# Residue replacements in a nanobody against a Streptomyces DsbA family protein

A helical methionine, with acidic side chains nearby, marked the site on the target, a DsbA family protein from Streptomyces. All structures were computed, and changes in binding reflect a prediction model's assessment of each interface, not measurements.

Target sequence: MSDSTSAAPVVLDVWCELQCPDCHSALSDVHALRARYGDRLDVRLRHFPLEKHKHAYAAAQAAEEAAEQGKDWPYIEAVLARTDELGRTGEPLLIEVARELGLDAEEFDTALIDGRHMLMVDADQAEGKAIGVTGTPTYVIGGETLDGSRNQDGLRERIEEIADRLLAEQA

Starting nanobody: QVQLQESGGGLVQPGGSLRLSCAASGSDISRMYPGWYRQAPGKQREPVAISATNGITAYAEPVKGRFTISRDNAQNKVYLQMNSLKPEDTAVYYCWLRSPSRGGSSWGQGTQVTVSS

Here is the predicted structure of the unmutated complex.
Amino acid sequence: MSDSTSAAPVVLDVWCELQCPDCHSALSDVHALRARYGDRLDVRLRHFPLEKHKHAYAAAQAAEEAAEQGKDWPYIEAVLARTDELGRTGEPLLIEVARELGLDAEEFDTALIDGRHMLMVDADQAEGKAIGVTGTPTYVIGGETLDGSRNQDGLRERIEEIADRLLAEQA
Amino acid sequence: QVQLQESGGGLVQPGGSLRLSCAASGSDISRMYPGWYRQAPGKQREPVAISATNGITAYAEPVKGRFTISRDNAQNKVYLQMNSLKPEDTAVYYCWLRSPSRGGSSWGQGTQVTVSS
Repeated sequence: MSDSTSAAPVVLDVWCELQCPDCHSALSDVHALRARYGDRLDVRLRHFPLEKHKHAYAAAQAAEEAAEQGKDWPYIEAVLARTDELGRTGEPLLIEVARELGLDAEEFDTALIDGRHMLMVDADQAEGKAIGVTGTPTYVIGGETLDGSRNQDGLRERIEEIADRLLAEQA
Repeated sequence: QVQLQESGGGLVQPGGSLRLSCAASGSDISRMYPGWYRQAPGKQREPVAISATNGITAYAEPVKGRFTISRDNAQNKVYLQMNSLKPEDTAVYYCWLRSPSRGGSSWGQGTQVTVSS
């Protein structure tokens, strides 16, 4: 844990959804950013299911259930590695990934039906829309919005530039 | 440790109103998603209302137009105004808190709301 009496970490919001191949492509950049900055960068996944992706909404709910069961990032990464399969199969894949990670698959099945996570996903999506998110992945850092749904080239470098500036201003 | 304390539940006639309150400690709700869930006898706990960090609200369909979530970030409190109450609103209502940074949820102990003639 970083020193809580020092400056708070720089926040990077990543607006994404789990059926999006571009969000899968973004994982290498997310991993590199987390490795470079450690506790000085708080990378937060924000739900933005795209209506064109039939299973993205269910996958966002599944990610919330995985978080409740203690495996949110491993679940997110496992589903993103299989976006084509998610598009073809839907909920069965979401349950299979939960089982592969040792999570309670019966509870997952219930959670995808009873709507327990719907409002959380809806609240994220509404917040993303209100700040101008229109595609995934979209990065928000230092008040700047970087739309990776159109082109991801150079975005990690821009994120690093902003993060470095914000951290230098705290020093 | 995050702690959530609900109040304001009780018995009310159909068509009546109640206002639930939740006092949070151990966390700053201004950076969080506070909300309310409810659980009726024999049913799963279900979401009722959530307030996003920017103040956008989301409501379950059965309560839209009747319930209003609000928050007072300065006092670290969240509220649920429940109007036009119906017998099907009878449930234990739980204050709920979630961080946009990942991890699980925090829950209050619950307060009983009973809507009966």

Both chains are numbered sequentially, without an antibody numbering scheme. The methionine, target M120, lay against binder Y33, I50, W96 and R98. Each round made replacements in the template, the best binder up to that point.

## Round 1: Y33->N

Y33 in CDR1 hydrogen-bonded to target R46, D124 and E127 and rested against M120, A123 and D124. The interaction made by the Y33->N variant kept the template's predicted strength, and the replacement was not adopted. Asparagine retained only the M120 contact, and binder T53 lost its bond to target E127, suggesting that these polar contacts were dispensable.

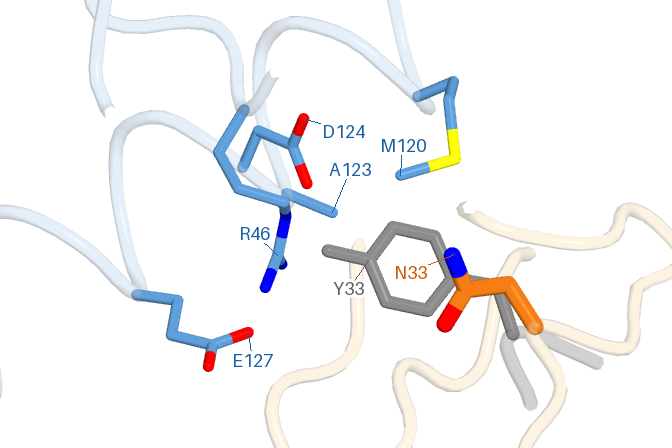
Y33->N beside target R46, M120 and D124, with the old side chain gray, the new one orange and target residues blue. Throughout, dashed lines are the polar contacts of just the one model drawn; a bond that most other predictions lack is treated as absent in the text.

## Round 2: T53->K, N54->H, G104->R, S105->K

In CDR2, T53 and N54 contacted target E127; in CDR3, G104 grazed target A67 and E68, and S105 hydrogen-bonded to E68. With these replacements, the nanobody was predicted to bind less strongly. H54 bonded to target E127, and R104 and K105 engaged target E68, but K53 approached target R44. That repulsion may have outweighed the gains.

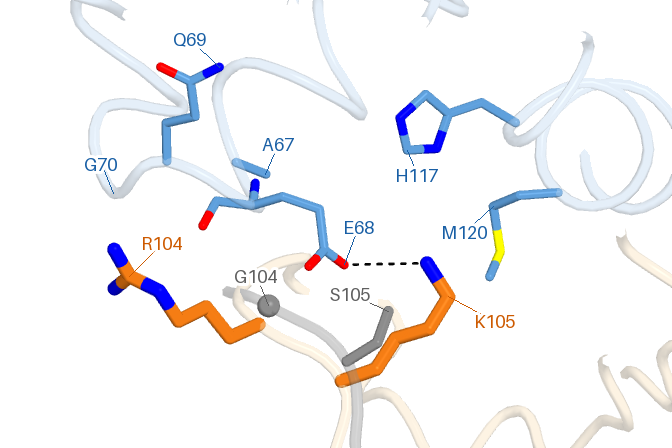
G104->R and S105->K beside target A67, E68 and Q69.

## Round 3: Y33->F, I50->D, A52->P, R98->H

Y33, I50 and R98 shared target M120, R98 formed a salt bridge with target E64, and A52 skimmed target A123 and E127. The variant underperformed the template by a wide predicted margin. It could not be placed reliably on the target. A carboxylate at position 50, facing nonpolar side chains, was one plausible cause.

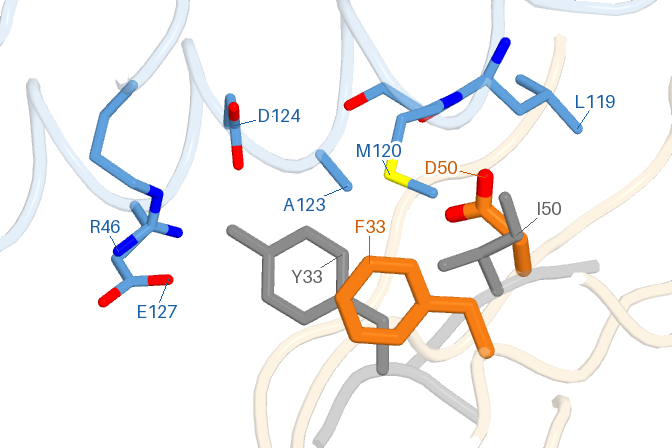
Y33->F and I50->D with target R46, L119 and M120.

## Round 4: Y33->R, N54->I, R98->T, G103->R

Y33 bonded to target R46, D124 and E127, N54 touched E127, R98 paired with target E64, and G103 grazed target A67 and D72. The variant's modelled interaction lost strength against the template. R33 and R103 formed salt bridges with target D124 and D42, respectively, but R33 sat near the positive R46 and T98 lost the E64 pairing. Either drawback could have contributed.

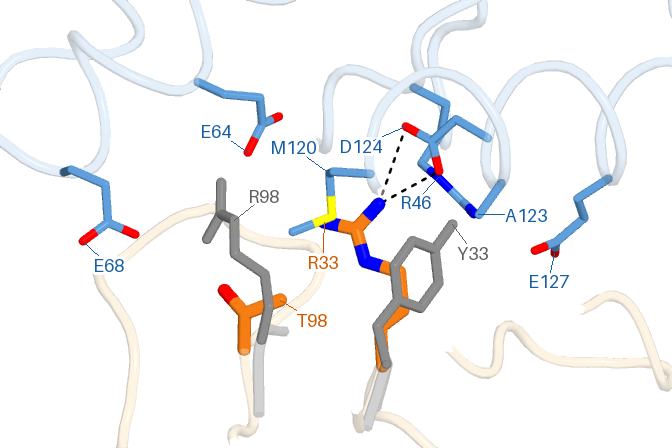
Y33->R and R98->T among target R46, E64, M120 and D124.

## Round 5: N54->E, A58->S, R98->Q, G104->I

N54 leaned on target E127 and R98 bridged to target E64, whereas A58 and G104 made only glancing contacts. So edited, the nanobody was expected to bind far less strongly. S58 met target L119, but E54 and I104 found no stable partner, and Q98 kept only target M120. The missing salt bridge and an added acid near E127 probably suited this acidic surface poorly.

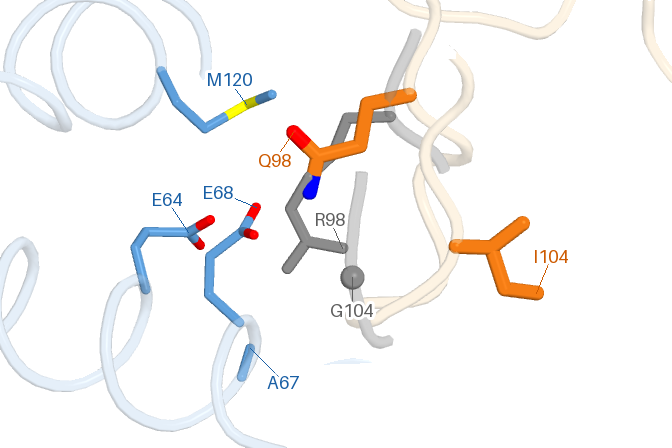
R98->Q and G104->I with target E64, E68 and M120.

## Round 6: Y33->F, I50->A, I56->L, S101->K

Y33 and I50 covered target M120, I56 touched target A126, and S101 hydrogen-bonded to target D42. In the prediction, this binder fell far short of the template. No dependable binding geometry emerged. Shortening I50 may have removed needed nonpolar contact, although that replacement was not isolated.

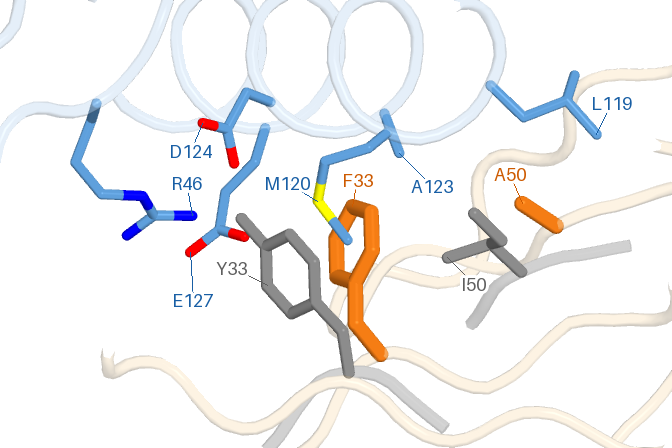
Y33->F and I50->A with target L119, M120 and D124.

## Round 7: S105->N

S105 held target E68 through both backbone and side-chain hydrogen bonds. The computed interaction of the S105->N variant was weaker than the template's. Asparagine kept a side-chain bond but lost the backbone one, and binder T53 and I56 also lost contacts. The smaller serine apparently let CDR3 sit closer to the carboxylate.

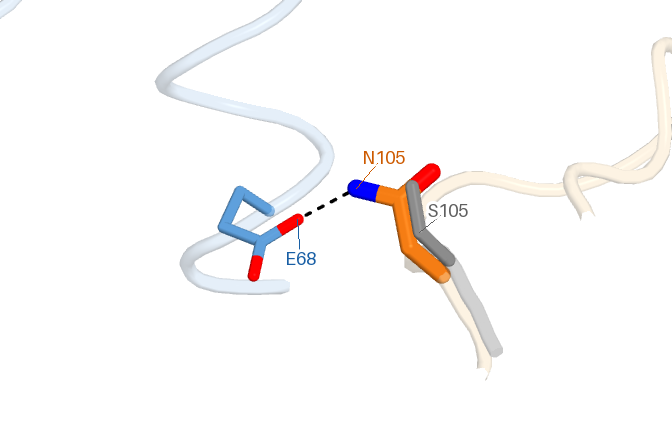
S105->N beside target E68.

## Round 8: A52->T

A52 in CDR2 only brushed target A123 and E127. With A52->T, the nanobody was predicted to bind more strongly, and it became the template. Threonine pressed against A123 and hydrogen-bonded to E127, its methyl and hydroxyl probably suiting this mixed patch of helix. Binder N54 replaced T53 in bonding to E127, and binder A58 reached A123.

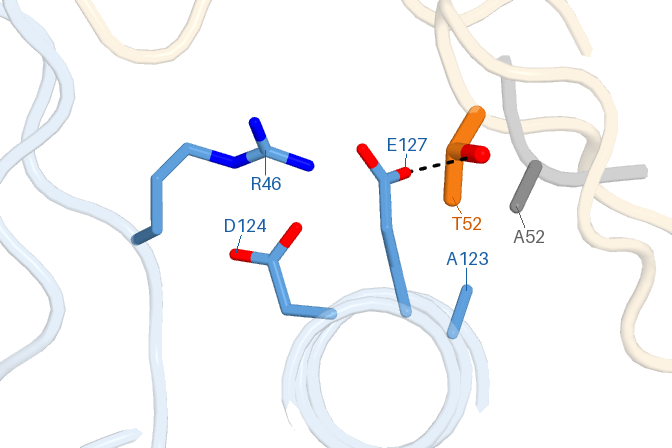
A52->T beside target A123, D124 and E127.

## Round 9: R31->N

R31 in CDR1 lay loosely against target A8, P9, V11 and R44. The binder with R31->N matched the template in predicted strength and was not kept. Asparagine merely grazed R44, consistent with a peripheral position.

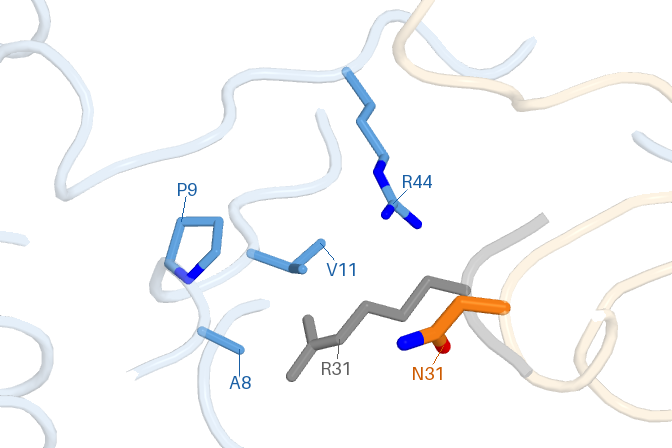
R31->N near target A8, P9, V11 and R44.

## Round 10: I50->N, T53->K, P100->M, G104->M

I50 covered target L119 and M120, P100 and more faintly T53 touched target R44, and G104 shared a backbone hydrogen bond with target A67. The variant's predicted interaction lost much of the template's strength. Its placement was too uncertain to assign contacts, but a polar residue facing the hydrophobic patch was a possible cause.

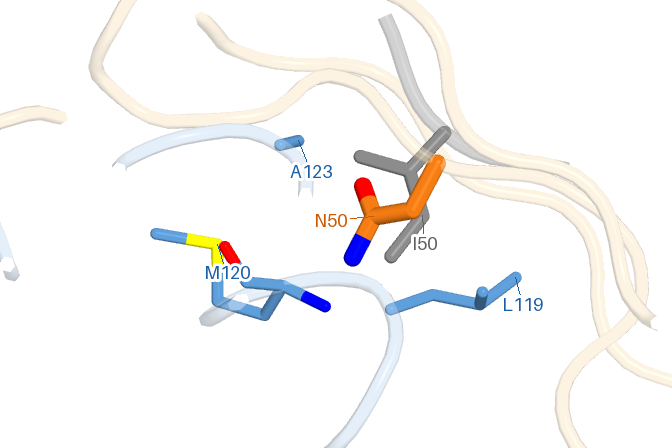
I50->N, laid onto the earlier design's pose, with target L119, M120 and A123.

## Round 11: Y33->K

Y33 now bonded to target R46 and D124 and rested on M120 and D124. Carrying Y33->K, the nanobody was expected to bind less strongly. Lysine kept the M120 contact and paired with D124 but brought its charge near R46. Because neutral asparagine had been tolerated, repulsion seemed a likelier explanation than loss of the ring.

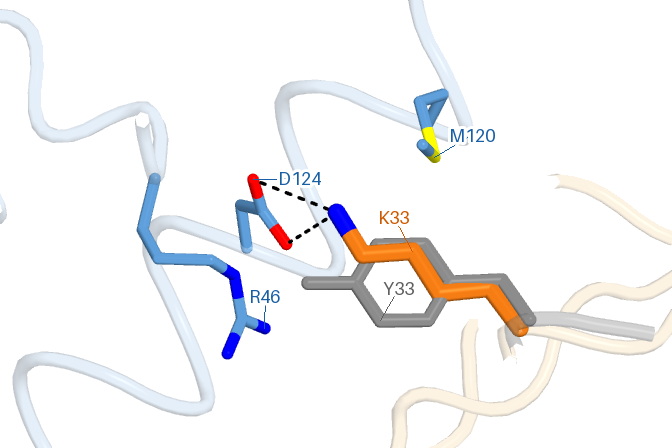
Y33->K among target R46, M120 and D124.

## Round 12: R31->K

R31 still skimmed target A8, P9, V11 and R44. The R31->K binder equalled the template in computed strength and was set aside. Lysine made no lasting contact, again suggesting that arginine contributed little here.

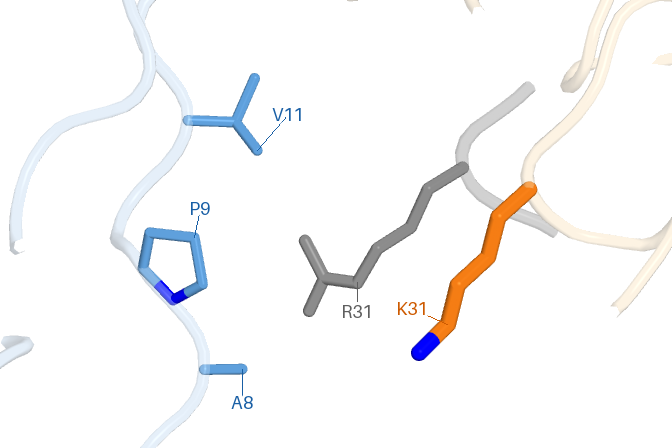
R31->K near target A8, P9 and V11.

## Round 13: S101->N, R102->T, S105->N

In CDR3, S101 bonded to target D42, R102 grazed target D72, and S105 held target E68. The variant's modelled interaction was far weaker than the template's. N105 again lacked the backbone bond, yet N101 kept D42 and added target R44 and W73, while binder W107 reached E68. The contacts did not explain so large a decline.

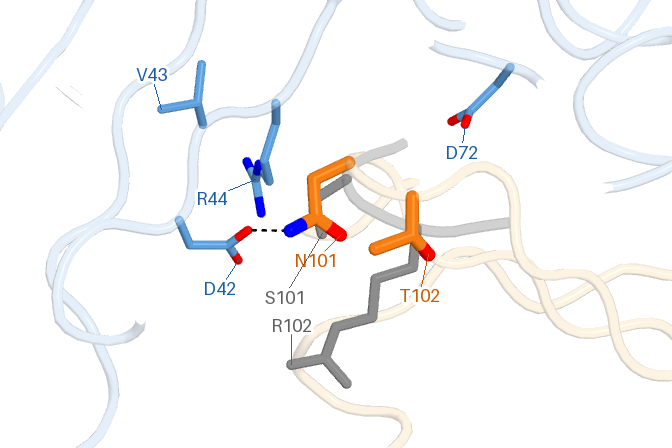
S101->N and R102->T with target D42, R44 and D72.

## Round 14: R31->N, N54->S, P100->A, G104->P

R31 was peripheral, N54 bonded to target E127, P100 lay against target R44, and G104 bonded to the backbone of target A67. With these replacements, the nanobody was predicted to bind more strongly, and all were carried forward. S54 and A100 kept those partners, while P104 gave up the backbone bond. Binder W96 gained contact with target M120, and binder R98 added bonds to target E68 and the E64 backbone. Relocating the proline may have reseated CDR3, though no single replacement could be credited.

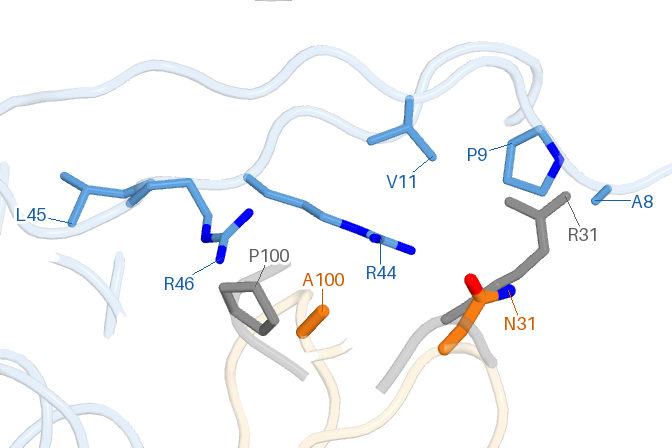
R31->N and P100->A near target V11, R44 and R46.

## Round 15: T53->P, T57->A, R102->G

T53 and T57 had no stable partners. In this template, R102 formed salt bridges with target E64 and D124 and bonded to the L45 backbone, but lay close to target R46. The variant was predicted to outbind the template and succeeded it. G102 only grazed target D72, P53 brushed R46, and A57 stayed free. Binder T52 settled against target E127, while binder R98 lost its added bonds. Relief of repulsion or altered loop shape may have helped, but the contacts alone did not account for the gain.

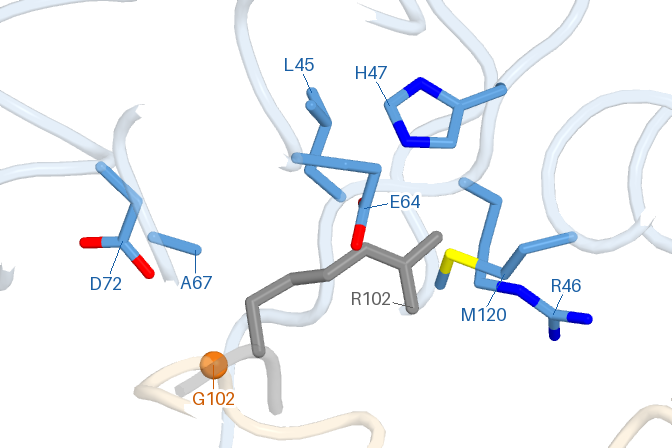
R102->G with target L45, R46, E64 and D72.

## Round 16: T52->N, I56->V, R98->K

T52 engaged target A123 and E127, I56 lay on target A126 and E127, and R98 contacted target E64 and M120. The variant's interaction kept the predicted strength of the template, which remained in place. N52 still bonded to E127, V56 kept the same neighbors, and K98 paired with target E64 and E68. Each replacement apparently preserved the relevant chemistry.

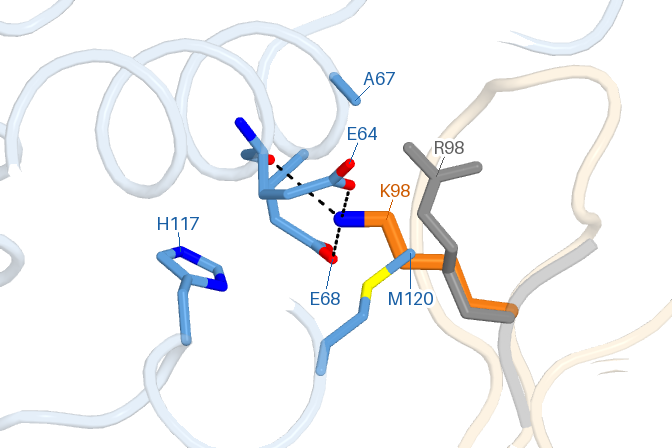
R98->K among target E64, E68 and M120.

## The final design and the target's preferences

The best design came from round 15 and carried R31->N, A52->T, T53->P, N54->S, T57->A, P100->A, R102->G and G104->P. Its interface was confidently modelled, and its predicted binding far exceeded that of the starting nanobody.

Final sequence: QVQLQESGGGLVQPGGSLRLSCAASGSDISNMYPGWYRQAPGKQREPVAISTPSGIAAYAEPVKGRFTISRDNAQNKVYLQMNSLKPEDTAVYYCWLRSASGGPSSWGQGTQVTVSS

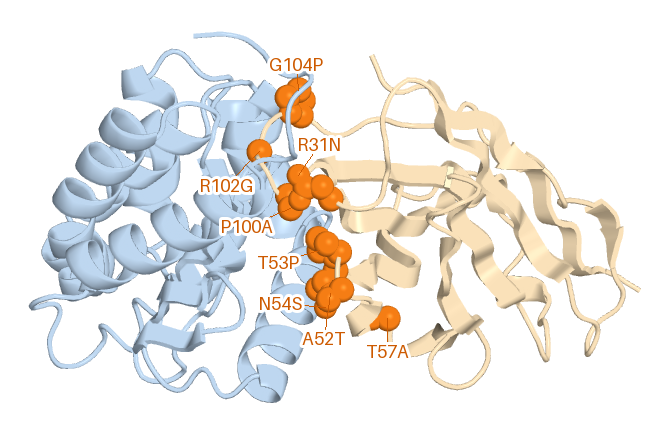
The final complex, with the target pale blue, the binder pale orange and side chains that differ from the start as orange spheres.

The predictions favored nonpolar cover over target L119 and M120, supplied by binder Y33, P47, I50 and W96. Around it, they favored a hydrogen-bonding side chain at binder position 52 facing target E127, arginine or lysine at 98 facing target E64, and serine at 105 facing target E68. Position 31 tolerated both asparagine and lysine.

They disfavored positive charge at binder position 33, beside target R46, and asparagine at 105. Replacing I50 with a small or polar residue, removing the charge at 98, or placing lysine at 53 also accompanied weaker predicted binding, though these were tested only alongside other replacements. Extra salt bridges were no guarantee of improvement when the same side chain also approached a target arginine.